# Fitting a minibinder to the loops of MliC

How do you grip a surface built largely from loops, where oily side chains sit among charged and polar ones? A binder has to cover the former while leaving the latter access to water or a bonding partner. That is the problem posed by this site on MliC, the membrane-bound lysozyme inhibitor of c-type lysozyme from Flavobacteriaceae.

Target sequence: MRIVSFILFVGLLHSCCTTKEKMTNDFTSGTIVHSTDENDCAYTIKVSNTENVLYLDPINLENMYMKDGLKVQFQYKSLKMKNRCNKANPISLTKMTKE

Starting minibinder, 94 residues: QKTLEPKEFEFSDGTTNYTVSIKKAILDDNILSFKIAVTYIEDGEEVTKNSRGKMDVKSEMITEFKIDGNKMGYVLAAFEAIDILSEEALALLQ

The two are predicted to dock like this:
């Protein structure tokens, strides 16, 4: 039985999320940054075209992308977890390509 | 303290199929402790990667999280299991 109303209530809304993080199907552009500072994450993504500098901590960054200065396009989810390093907010990558 | 039932399900990232097994899930007050195993085929070989952690279920904040690798689909599969556990644990608190 396909009760559209049930699916709509759960999947559609609509439910909540005055604090819901914006999700987009478009790719975000950034540059991979390597740091040797013990208090930093070894690899972060500096997001392109932001008024204030924004760094992300991709906890599932694959080895092929671990190169300082590499330009990437990616999609991600922000994670509700304690930052692993000072300046970078933790994310989980869903897609990534080299520019 | 409550023990949530072990669960197993399939997850796909579009390229690889993962078997996700929730090995341990214990809810103590608002704190959910979990252990998740993710199994997949890589180059013809079965690979299992584990993760474990803790979450404050009401805030949905992960307070401890350890993973065995960085393959994108493995981590995505683990978070699918965490989302399932978080919903179940929250229902038990209410």
């Amino acid at each position: 039985m396909r009760i559209v109303s049930f699916i709509l209530f759960v999947g559609l809304l609509h439910s909540c999320c005055t604090t819901k993080e914006k999700m987009t199907n478009d790719f975000t552009s950034g540059t991979i940054v390597h740091s040797t500072d013990e208090n930093d994450c070894a690899y972060t993504i500096k997001v392109s075209n932001t008024e204030n500098v924004l760094y992300l901590d991709p906890i599932n960054l694959e080895n092929m992308y671990m190169k300082d200065g590499l330009k990437v396009q990616f999609q991600y989810k922000s994670l509700k977890m304690k930052n692993r390093c000072n300046k970078a907010n933790p994310i989980s990558l869903t897609k990534m390509t080299k520019e | 303290q409550k023990t949530l039932e072990p669960k197993e399900f399939e997850f796909s990232d579009g390229t690889t199929n993962y078997t996700v097994s929730i090995k341990k899930a214990i809810l103590d007050d608002n704190i959910l402790s979990f252990k998740i195993a993710v199994t997949y085929i890589e180059d013809g070989e079965e690979v299992t990667k584990n993760s474990r952690g803790k979450m404050d279920v009401k805030s949905e904040m992960i307070t401890e999280f350890k993973i065995d690798g960085n393959k994108m689909g493995y981590v995505l599969a683990a978070f699918e299991a965490i989302d399932i556990l978080s919903e179940e644990a929250l229902a038990l608190l209410q």

All structures and outcomes here are computed rather than measured, with each change judged from a predicted interface.

Initially, the binder's fifth strand meets target residues I59, K80 and M81. Binder loop residue N70 reaches the target's N60, L61 and N63, and the following helix touches target residues including I59, E62, L79, L93 and T94. Each candidate is made from the parent sequence, the best design so far, and compared with it.

## 1. S51T

With S51T, predicted affinity increases, and the change is kept. Neither serine nor threonine makes steady target contact from the fourth strand. Elsewhere, binder F65 gains target M81, while binder M72 gains a backbone hydrogen bond to target N60 and leaves target Y65. Threonine suits strands, so it may help indirectly.

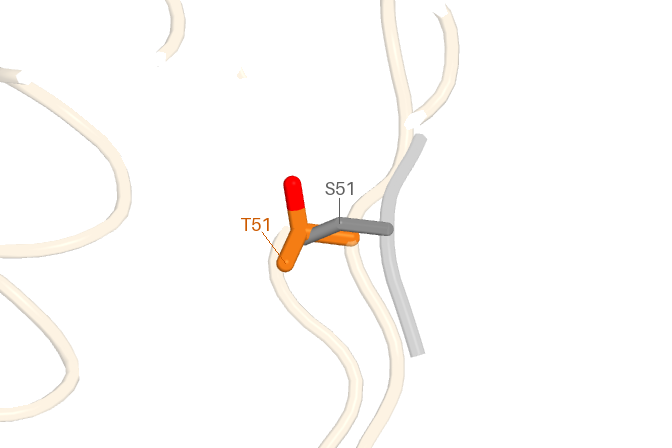
S51T, with the old side chain gray and the new one orange; target residues, blue in other close-ups, are too distant to draw. Only one of the repeated predictions is pictured each time, with dashes for its possible hydrogen bonds; the text goes by what most predictions agree on, which may be fewer bonds.

## 2. F11W and M61F

Together, F11W and M61F strengthen the modelled interaction, and both enter the parent sequence. Position 11, in the first strand, has no lasting target contact. At 61, methionine touches only target M81, whereas phenylalanine also reaches K80 and K82. Its ring may suit the lysines' hydrocarbon stems, though either change could be responsible.

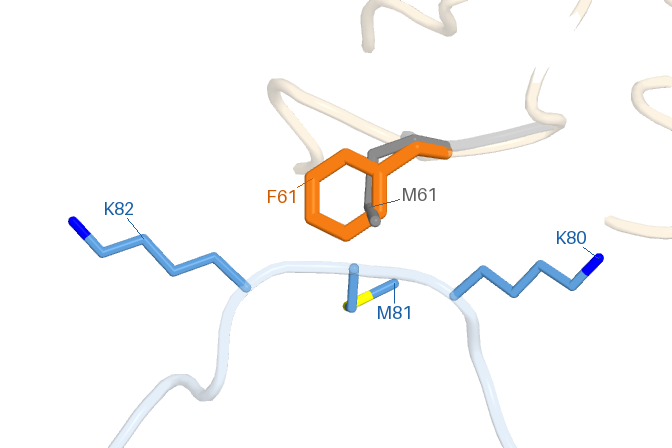
M61F beside target K80, M81 and K82.

## 3. M72I and F79S

The helix changes M72I and F79S sharply decrease predicted affinity. The binder sits differently, with position 72 trading target E62, L93, T94 and K95 for N60. Serine only grazes the target, where phenylalanine covered its I59 and L79. Both shorter side chains probably sacrifice useful hydrophobic contact.

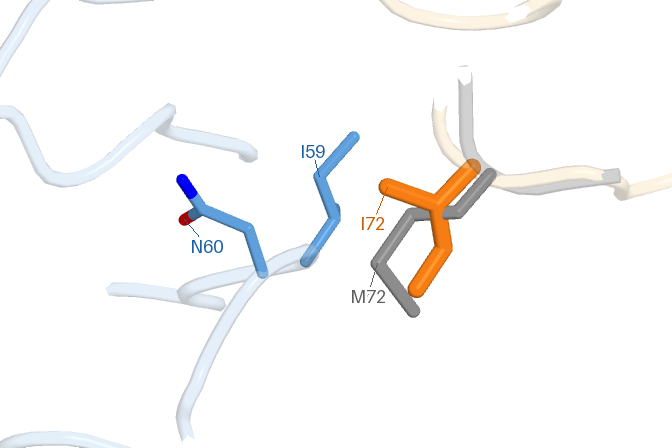
M72I near target I59 and N60, with the old binder laid onto the new pose.

## 4. I67M and M72Y

With I67M and M72Y, the modelled interaction gets much weaker. Strand position 67 still touches target I59. The tyrosine keeps much of methionine's packing and hydrogen-bonds to the backbone of target T94, but the backbone bond to target E62 disappears. Binder N70 also loses contacts, suggesting that the ring may displace the neighboring loop.

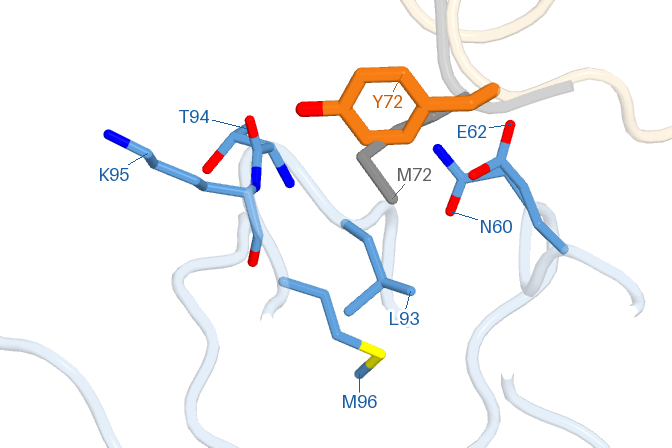
M72Y among target N60, E62 and L93 through M96.

## 5. I67P and N70K

Predicted affinity falls steeply with I67P and N70K. Position 67 leaves target I59, and position 70 gives up its packing and its hydrogen bonds to target L61 and N63. Proline may distort the strand, and lysine cannot reproduce asparagine's compact amide. A new salt bridge from binder D83 to target K77 evidently fails to compensate.

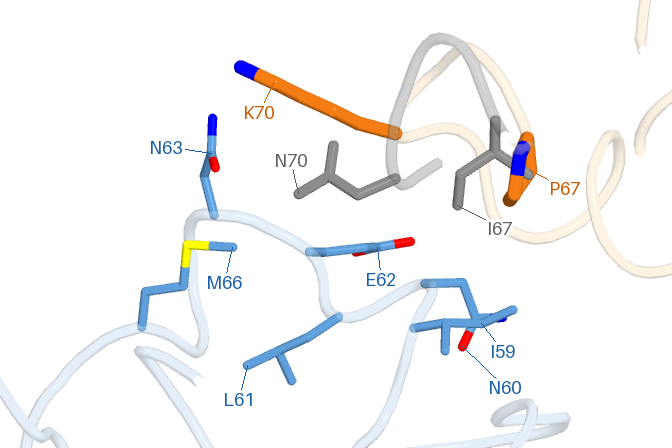
N70K and I67P near target I59 through N63.

## 6. K71I and F79L

K71I and F79L leave predicted affinity about level, so neither is kept. Loop position 71 skims target N60 and E62 either way. Leucine retains contact with target L79 but misses I59, and some packing on target M81 and T94 disappears elsewhere, apparently at little net cost.

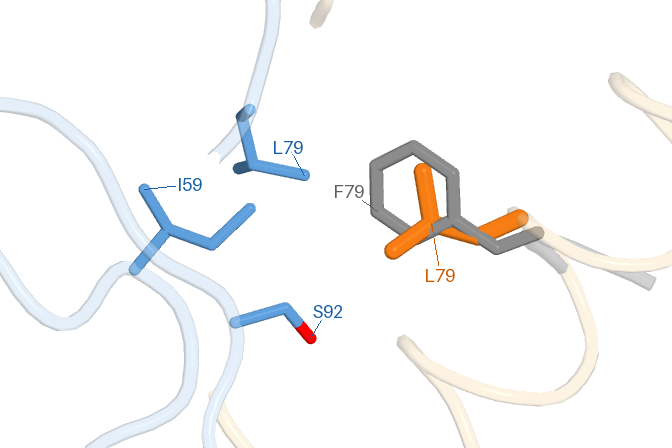
F79L beside target I59, L79 and S92.

## 7. I62L

On its own, I62L makes the modelled interaction far weaker. The parent's isoleucine rests against target M81 and shares a backbone-to-backbone hydrogen bond with target K80. This candidate cannot be placed reliably, so its contacts offer no explanation.

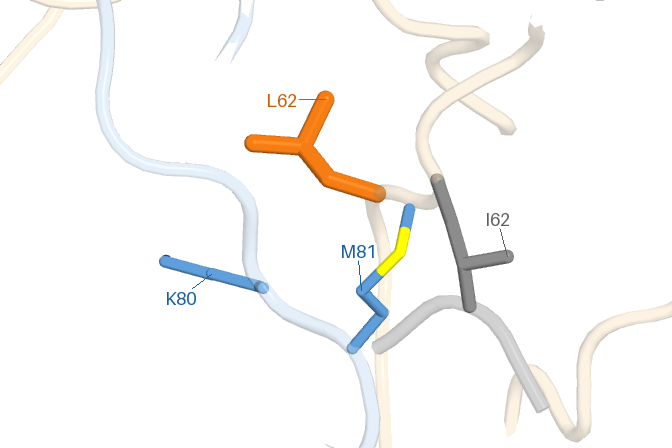
I62L laid onto the earlier pose, beside target K80 and M81.

## 8. I41V

Predicted affinity is essentially unchanged by I41V, and the parent sequence stays. Neither residue steadily contacts the target from the third strand, which may be why removing a carbon matters little.

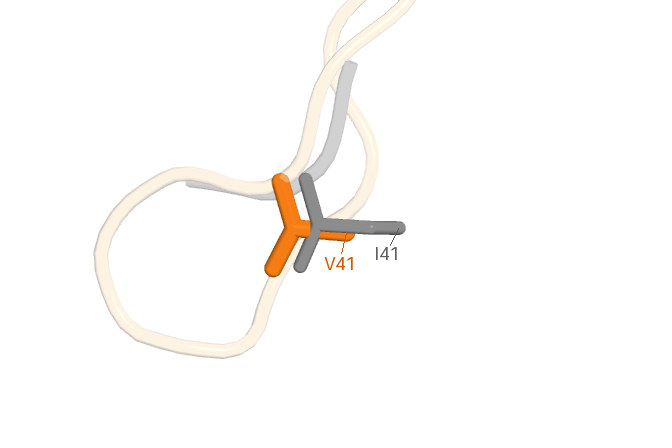
I41V, with no target residue close enough to draw.

## 9. F65K and I67V

Combining F65K and I67V greatly decreases predicted affinity. In the parent, these strand residues cover target M81 and I59, respectively; the candidate's placement is uncertain. Adding a charge and shortening a side chain plausibly spoils the match to that oily surface.

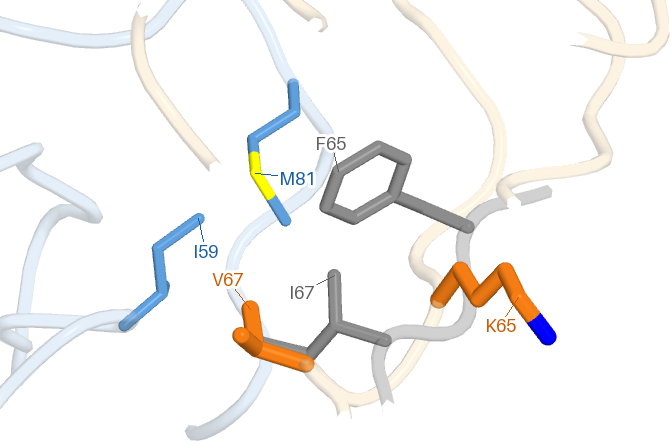
F65K and I67V with target I59 and M81.

## 10. M72T and L76Y

A much weaker modelled interaction follows M72T and L76Y. The parent's methionine spans target E62 and L93 through K95, while its L76 meets target T94. No dependable arrangement emerges afterward. Threonine may be too short, tyrosine too bulky, or both.

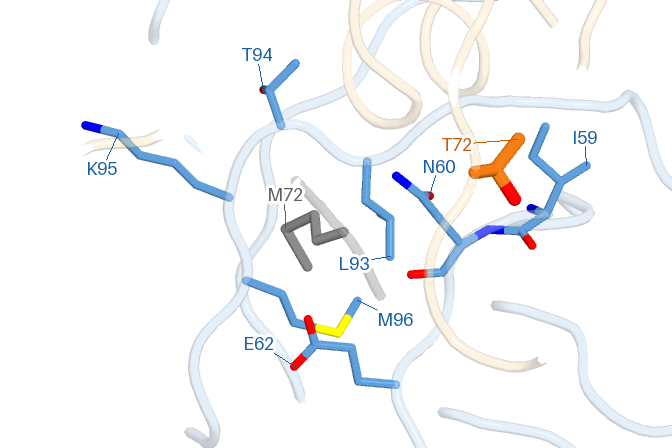
M72T laid onto the earlier pose, near target E62 and L93 through M96.

## 11. E60Q

E60Q alone brings a large drop in predicted affinity. The parent's glutamate forms a salt bridge from the fifth strand to target K80. With glutamine, similar in size but neutral, the binder has no convincing placement, suggesting that the charge matters.

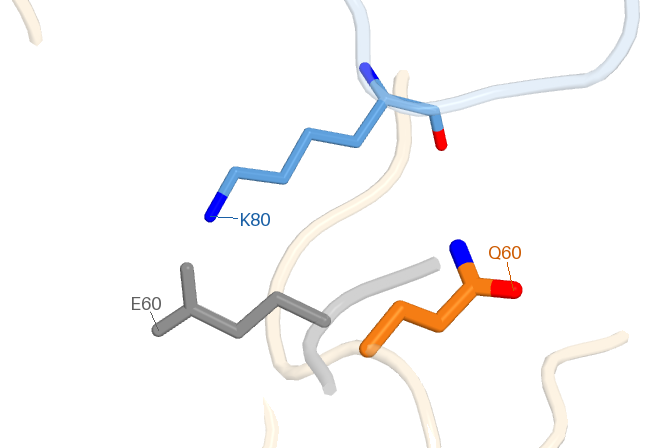
E60Q laid onto the earlier pose, beside target K80.

## 12. S59D and F61M

The modelled interaction weakens with S59D and F61M. Loop position 59 loses its faint contact with target K80, the restored methionine misses target K82, and binder I67 leaves target I59. Reduced packing could explain this, but the aspartate may also contribute.

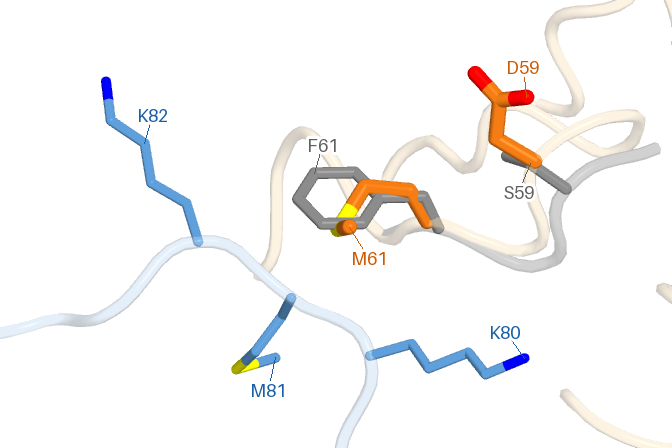
F61M and S59D near target K80, M81 and K82.

## 13. E5K and K71Y

With the loop changes E5K and K71Y, predicted affinity decreases sharply. Position 5 has no steady target contact in either form. Tyrosine settles against target E62, which lysine only brushed, while binder F79 loses target I59. These modest shifts do not clearly explain the loss.

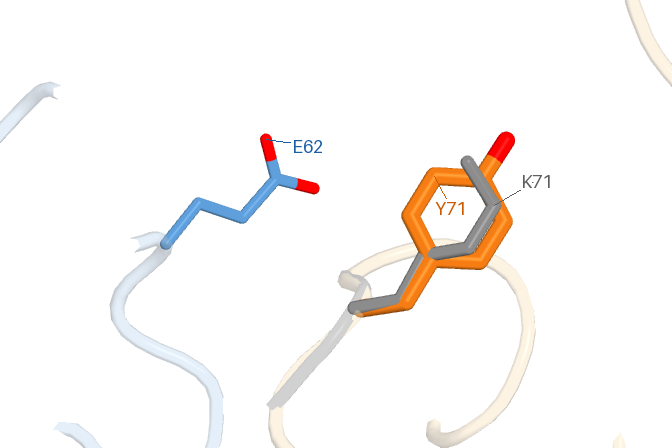
K71Y beside target E62.

## 14. I62L and F79L

Pairing I62L with F79L increases predicted affinity, and both join the parent sequence. Binder L62 keeps the backbone hydrogen bond to target K80 but no longer touches M81. The leucine at 79 meets the target's L79 without reaching its I59.

The contacts do not explain the gain. Since I62L alone is strongly unfavorable and F79L is neutral alongside K71I, the two leucines appear to depend on each other, perhaps through packing within the binder.

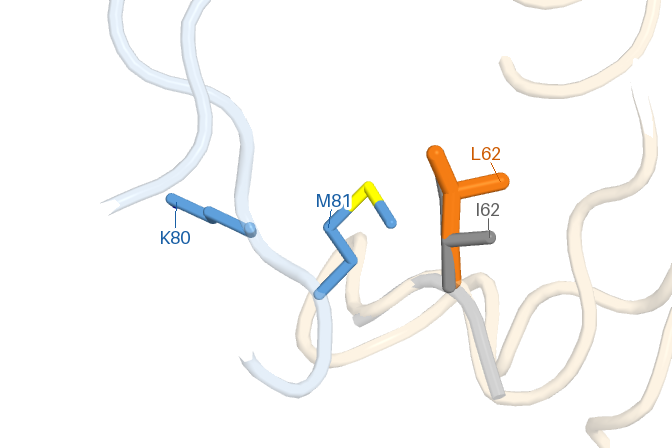
I62L beside target K80 and M81.

## 15. F61V and K71R

F61V and K71R make little difference to the modelled interaction and are not carried forward. Valine keeps target K80 but loses M81, while arginine, like lysine, only skims target N60 and E62. A ring at 61 seems dispensable in this background.

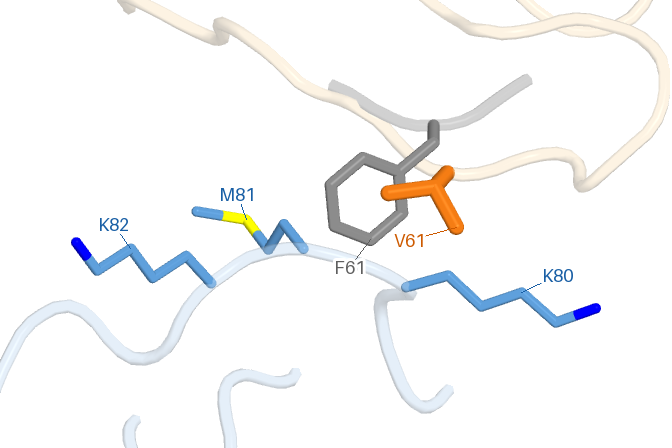
F61V near target K80, M81 and K82.

## 16. E60D and L62P

Predicted affinity plunges with E60D and L62P. Aspartate preserves the salt bridge to target K80. Proline touches target M81, but the backbone bond to K80 is gone, as is binder F61's packing on that lysine. Proline lacks a backbone NH and fits strands poorly, making it the likelier cause.

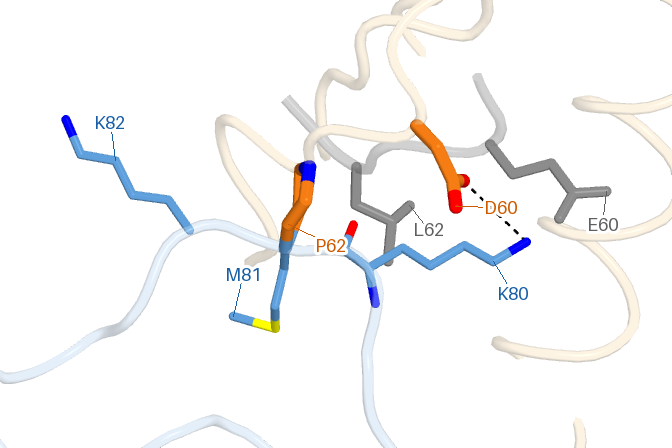
L62P and E60D beside target K80, M81 and K82.

## 17. S59D and V75N

S59D and V75N leave the modelled interaction much weaker. Position 59 still just brushes target K80. In the helix, asparagine keeps valine's contact with target N60 but loses I59, as does binder I67. A polar amide probably suits that hydrophobic spot poorly, although S59D may share the blame.

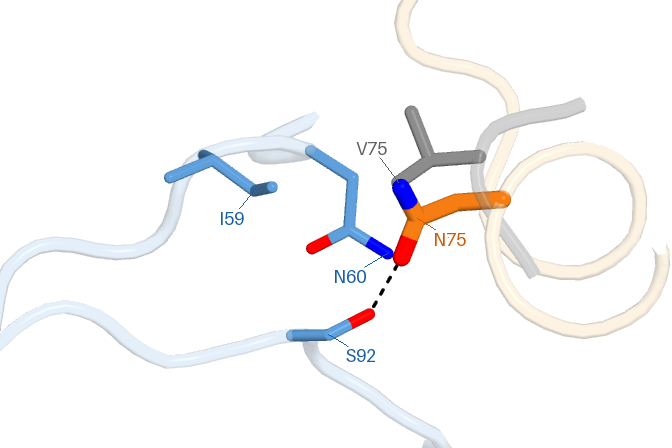
V75N near target I59, N60 and S92.

## What this target wants

The best design is candidate 14, carrying F11W, S51T, M61F, I62L and F79L. Its interface is confidently modelled, and its predicted affinity is far above the start's.

Final sequence: QKTLEPKEFEWSDGTTNYTVSIKKAILDDNILSFKIAVTYIEDGEEVTKNTRGKMDVKSEFLTEFKIDGNKMGYVLAALEAIDILSEEALALLQ

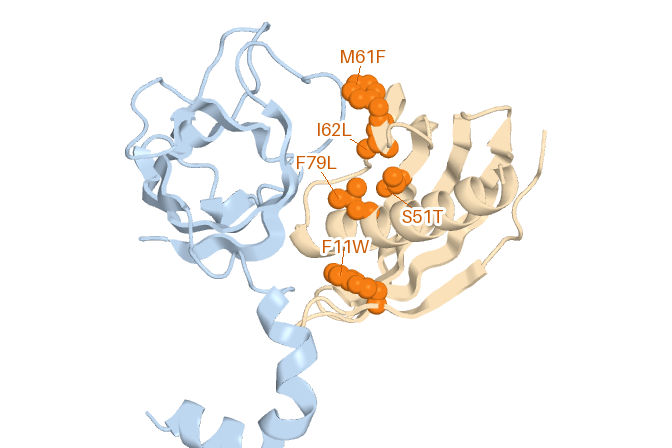
The final complex, with the target pale blue, the binder pale orange and side chains that differ from the start as orange spheres.

The predictions favor a strand that holds target K80 through a negative side chain at binder position 60 and a backbone hydrogen bond at 62. Between them, position 61 takes a hydrophobic residue, with phenylalanine retained and valine apparently tolerated. Leucine at 62 is favored when paired with leucine at 79, and threonine at 51 helps from outside the interface.

They also favor hydrophobic cover: binder F65, I67 and V75 around target I59, and binder L76 against target T94. Binder N70 supplies a small amide for target L61's backbone and N63, while the long, flexible M72 of the binder reaches target E62 and L93. Support for these positions comes from contacts and paired changes, so their individual importance is less certain.

The clearest things to avoid, by these predictions, are neutralizing binder position 60 and introducing I62L alone. Candidates also fare poorly when they include proline in the contacting strand, charged or polar residues at 65, 75 or 79, or the tested replacements for N70 and M72.